Interviewer: What surface does this minibinder cover on its target, a CoA-binding domain-containing protein?

The target sequence is: MSQPTVAIIGASADRQKYGNKSVRAHLKQGYKVFPVHPTETNIEGLTAYTSLAGIPDVHLNRISVYVPPHIGMGLLEEIQAKGADELWFNPGSESPELLQRASDLGLNIIQACSIVDIGESPSAHPD

The 85-residue starting binder is: NLALKKVEEKAQALIEYFRENPNKKEQVRGFATFLAFAIHQGVSLEQLERIFQKILRAVDDEKLKEKLRVAFKDNIEQYQNGPDY

Designer: It covers a patch of loops, strands and short helices that mixes prolines and aromatic rings with charged side chains. Binder helix 2 lies against target W88, E94, Q111 and D117, helix 4 against target Y18 and P91, and the tail near target K17 and V67. All structures and binding changes here are a computational model's predictions, not observations.

Interviewer: Each design edits the baseline, the best binder so far. How does affinity change with R29E+D74E+Y85V?

Designer: Predicted affinity falls sharply, and no reliable pose emerges. R29E puts an acid where arginine pairs with target D117, a plausible problem, but the three edits can't be separated.

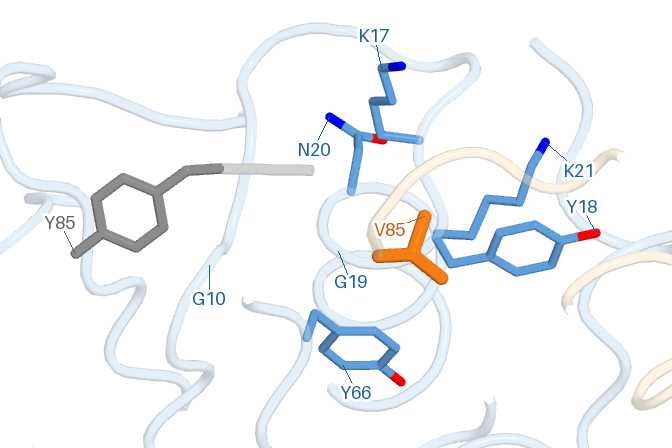
Y85V is overlaid on the earlier pose near target K17, Y18 and Y66, with the old side chain gray, the new orange and target residues blue. In every panel, a dashed line is a polar contact in that particular model; a bond that most other predictions lack is treated as absent in the text.

Interviewer: Is binding impaired by V28Y+H40K+Q78Y?

Designer: Yes, predicted binding is severely impaired. In the baseline, V28 grazes target V116, H40 meets target E94, and Q78 rests on target Y18 and P91. The new design can't be placed confidently, leaving the cause open.

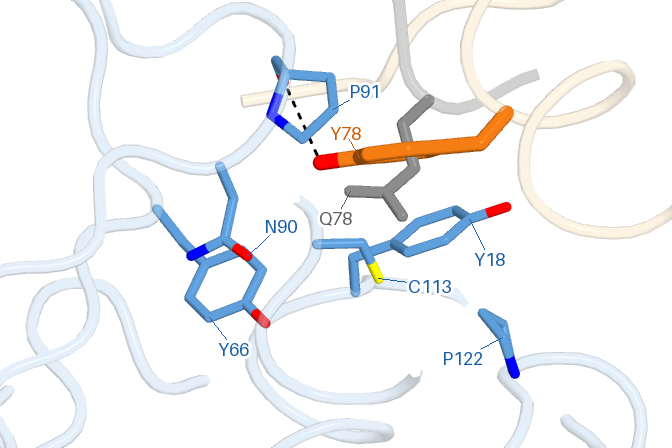
Q78Y is shown with target Y18, Y66 and P91.

Interviewer: Does binding rise after Y79N+P83S+Y85K?

Designer: No, it's predicted to fall steeply. The edits remove three rings that lie against target residues including V67 and P91. Lost packing may be responsible, though there's no dependable pose to check.

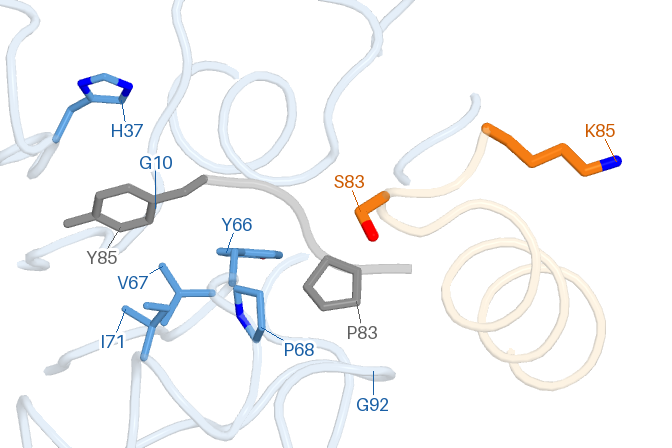
P83S+Y85K is overlaid on the earlier pose near target V67, P68 and G92.

Interviewer: Describe the change from E77Q+Y79F+D84N.

Designer: Predicted affinity drops heavily. Y79F removes the hydroxyl that bonds to target E94, and D84N removes a negative charge beside target K17. Either might matter, but the new arrangement is uncertain.

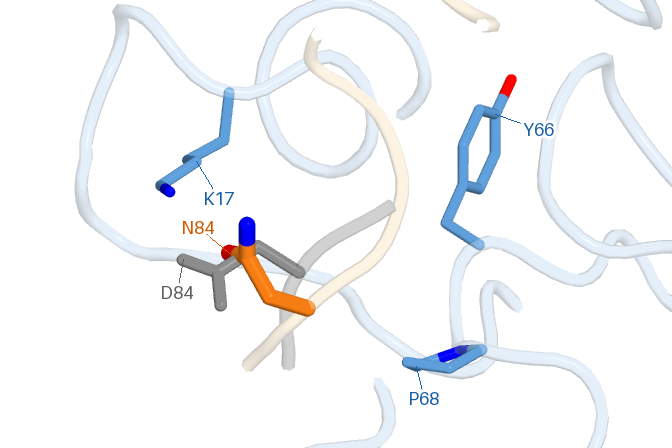
D84N is shown with target K17, Y66 and P68.

Interviewer: Is binding impaired by N75Y?

Designer: No, predicted binding is preserved. Tyrosine keeps the contact with target P91 and hydrogen-bonds to target E94, while binder Y79 loses its own bond there. That looks like an even trade, and N75 stays.

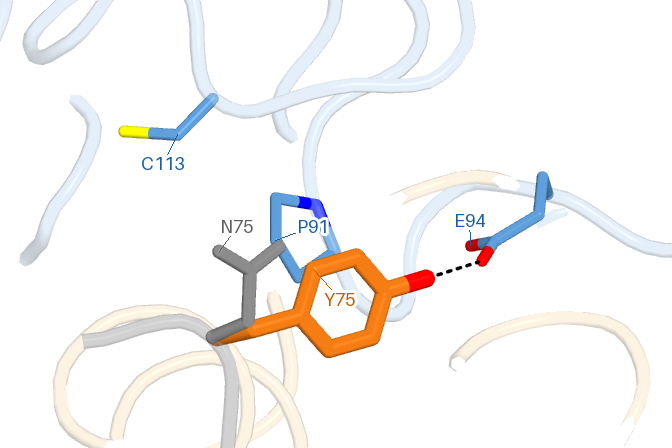
N75Y is shown with target P91, E94 and C113.

Interviewer: Does binding rise after D84F?

Designer: No, it stays flat in the model. The side chain leaves target K17 for target V67, P68, G92 and S93, while binder P83 loses target P68. Gains may offset losses, and the starting design remains the baseline.

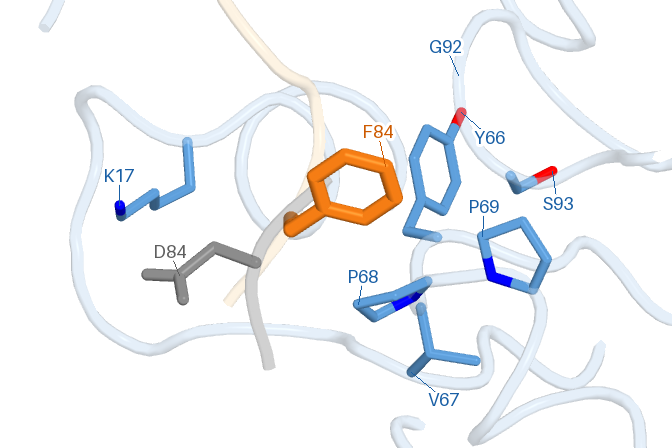
D84F is shown with target K17, V67, P68 and G92.

Interviewer: What happens to affinity with A36S?

Designer: Predicted affinity rises sharply. On helix 2, alanine only brushes target E94 and Q111, whereas serine hydrogen-bonds to the first and rests against the second. A small hydroxyl apparently suits this polar spot. A36S joins the baseline.

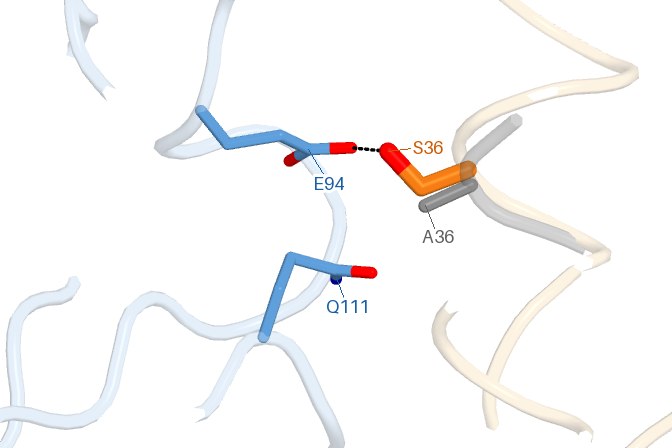
A36S is shown with target E94 and Q111.

Interviewer: Does Q78V impair binding?

Designer: Yes, the predicted loss is large, and no convincing pose remains. Valine is short, branched and less comfortable in helices, so it may fail to reach target Y18 and P91 as glutamine does.

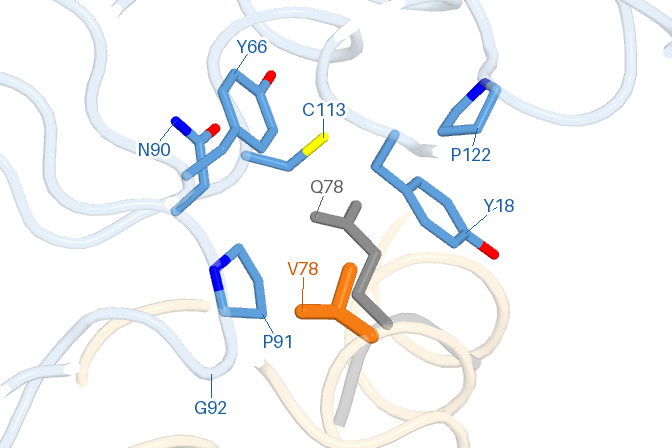
Q78V is overlaid on the earlier pose near target Y18 and P91.

Interviewer: Does binding rise after Y85S?

Designer: Yes, predicted binding rises, and Y85S is kept. Tyrosine lies against target G10, H37, P38, V67 and I71, while serine merely skims target P68, H70 and I71. Binder P83 gains target Y66, but binder D84 loses hydrogen bonds, so the contacts don't readily explain the gain.

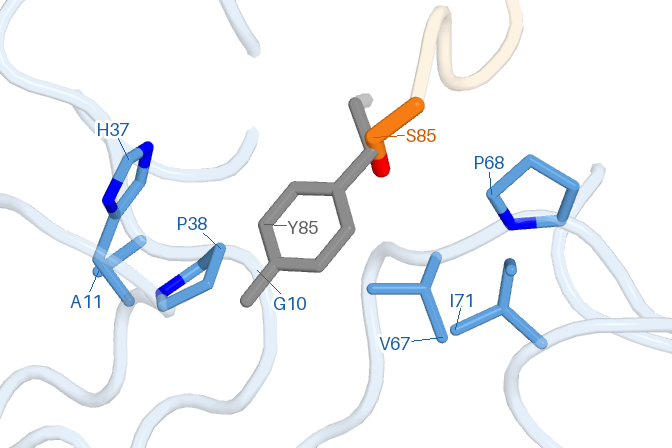
Y85S is shown with target H37, P38, V67 and I71.

Interviewer: Describe the change from S36A+Y79W+D84S.

Designer: Predicted affinity falls a long way. Binder positions 36 and 79 both lose hydrogen bonds to target E94, and position 84 loses a salt bridge to target K17. Tryptophan retains tyrosine's packing partners, which suggests the polar losses matter.

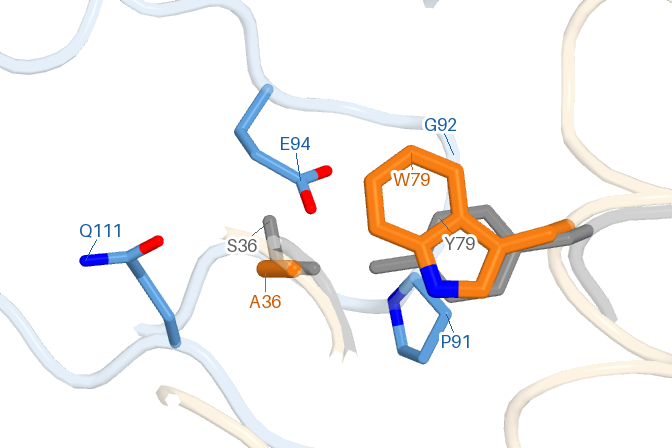
S36A+Y79W is shown with target P91, E94 and Q111.

Interviewer: Is binding impaired by Q78Y alone?

Designer: Yes, severely, according to the prediction. Tyrosine keeps target Y18 and P91 and adds target C113, but binder D74 loses its hydrogen bond to target S121, and binder P83 leaves target Y66. The rigid ring may displace its neighbors.

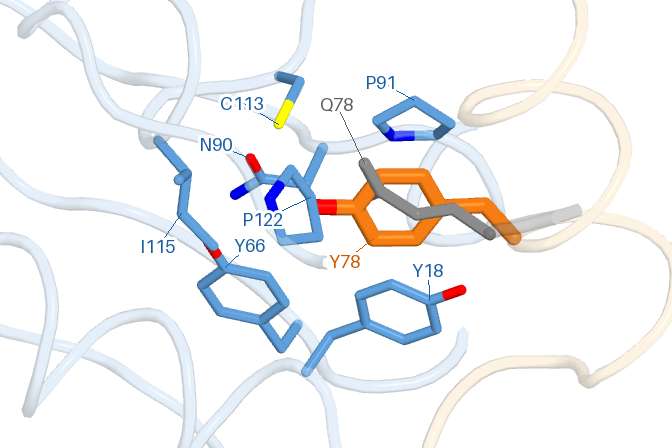
Q78Y is shown with target Y18, P91 and C113.

Interviewer: Does binding rise after Y79R?

Designer: No, predicted binding stays level, so the baseline keeps Y79. Arginine still meets target P91, gives up target G92, and replaces the hydrogen bond to target E94 with a salt bridge, apparently a fair substitute.

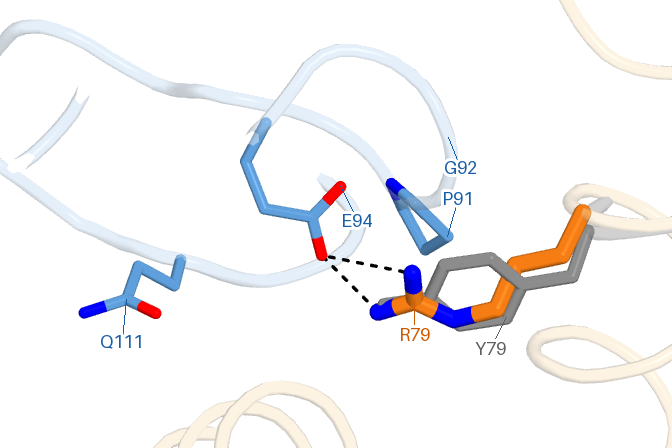
Y79R is shown with target P91, G92 and E94.

Interviewer: How does affinity respond to K25R+S36A+S85Q?

Designer: Predicted affinity falls. Binder R25 adds a salt bridge to target D117 but approaches the similarly charged target R62, and position 85 remains peripheral. S36A removes the bond to target E94, a likely cost given serine's earlier benefit.

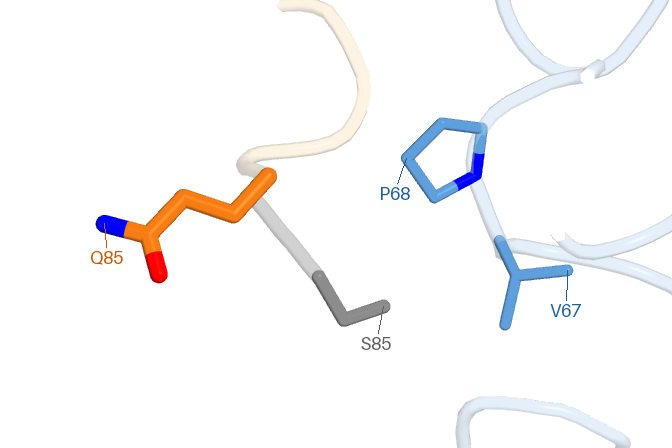
S85Q is shown with target V67 and P68.

Interviewer: Is binding impaired by R29L?

Designer: Yes, computed binding is much weaker. Leucine still lies against target W88 and ends the charge conflict with target R62, but the salt bridge to target D117 disappears, along with hydrogen bonds from binder K25, T33 and D74. Packing alone seems insufficient here.

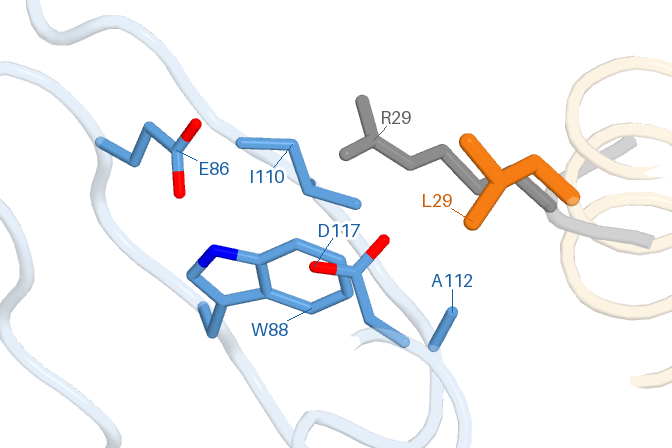
R29L is shown with target E86, W88 and D117.

Interviewer: Does binding rise after V28A+E77K+Y79F?

Designer: No, it's predicted to fall sharply. Binder positions 28 and 77 have little contact before or after. Phenylalanine packs like tyrosine but can't hydrogen-bond to target E94, making it a suspect, though its effect isn't isolated.

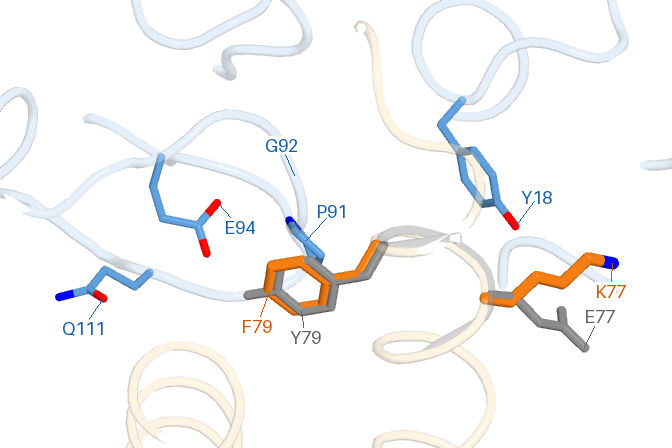
E77K+Y79F is shown with target Y18, P91 and E94.

Interviewer: Describe the change from A32G+Y79R+N81K.

Designer: Predicted affinity rises greatly, and all three edits enter the baseline. Glycine eases off target A112, arginine forms a salt bridge with target E94, and lysine lies along target Y18, which asparagine only grazes. Binder R29 also gains target E86, and binder T33 now bonds backbone to backbone with target Q111, so helix 2 may settle differently. Y79R alone is neutral, which points to the other edits or the combination.

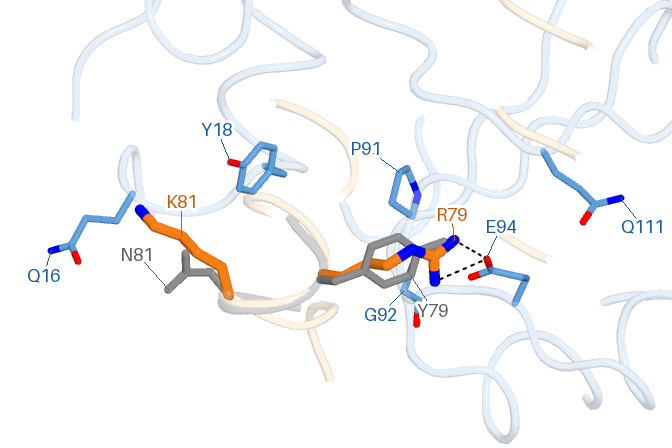
Y79R+N81K is shown with target Y18, P91 and E94.

Interviewer: Does S85Q alone impair binding?

Designer: No, modelled binding is preserved, and S85 stays. Serine brushes target P68, and glutamine adds only faint contact with target V67 and I71, probably too little to matter.

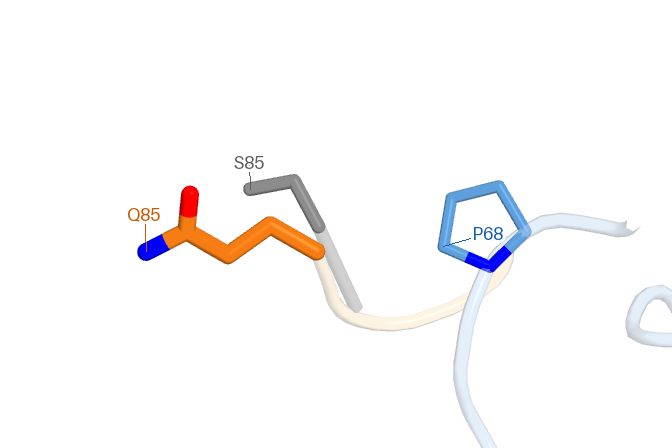
S85Q is shown with target P68.

Interviewer: Does binding rise after T33K+D74V+S85Q?

Designer: Yes, predicted binding rises, making this the baseline. Position 33 keeps its backbone bond to target Q111, position 74 still meets target C113, V116 and P122, and position 85 stays marginal. Valine may suit that nonpolar patch better than aspartate, but no single edit can take the credit.

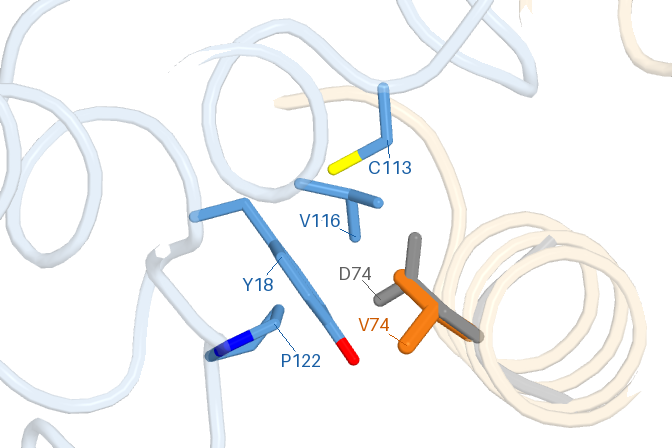
D74V is shown with target C113, V116 and P122.

Interviewer: What happens to affinity with Q78M?

Designer: Predicted affinity holds steady, so Q78 stays. Methionine keeps target Y18 and P91 and adds target Y66 and C113 without evident benefit. Like glutamine, it's long and flexible, perhaps what valine and tyrosine lack here.

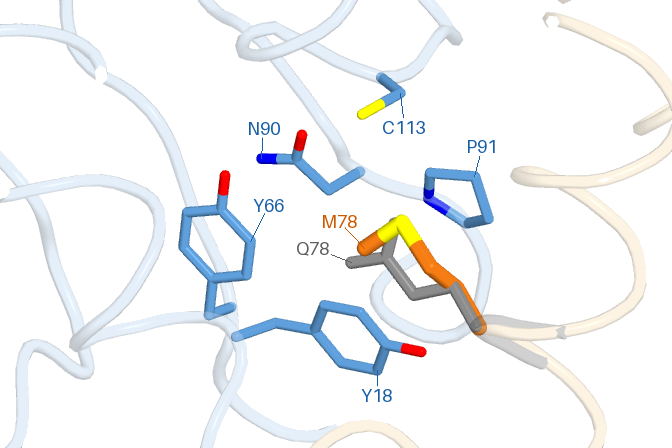
Q78M is shown with target Y18, Y66, P91 and C113.

Interviewer: Which design is best overall?

Designer: The one carrying A32G+T33K+A36S+D74V+Y79R+N81K+Y85Q relative to the start. It's predicted to bind far better, with a confidently modelled interface.

Its sequence is: NLALKKVEEKAQALIEYFRENPNKKEQVRGFGKFLSFAIHQGVSLEQLERIFQKILRAVDDEKLKEKLRVAFKVNIEQRQKGPDQ

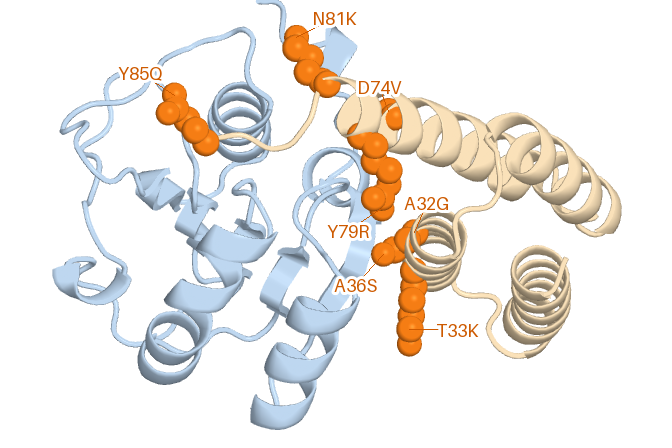
The final complex shows the target in pale blue and the binder in pale orange, with side chains that differ from the start as orange spheres.

Interviewer: So what does this target want from a binder?

Designer: The predictions favor polar partners for target E94: serine at binder position 36, the clearest single gain, and tyrosine or arginine at 79, which also cover target P91. They favor arginine at 29, lying over target W88 and pairing with target E86 and D117, and a flexible glutamine or methionine at 78 against target Y18 and P91. At 85, serine beats tyrosine, and glutamine does about as well as serine. Binder G32, K33, V74 and K81 are supported only in combination.

The predictions argue against leucine at 29, alanine at 36, valine or tyrosine at 78 and, less directly, phenylalanine or tryptophan at 79. Extra contacts alone don't promise a gain, especially when existing polar bonds are lost.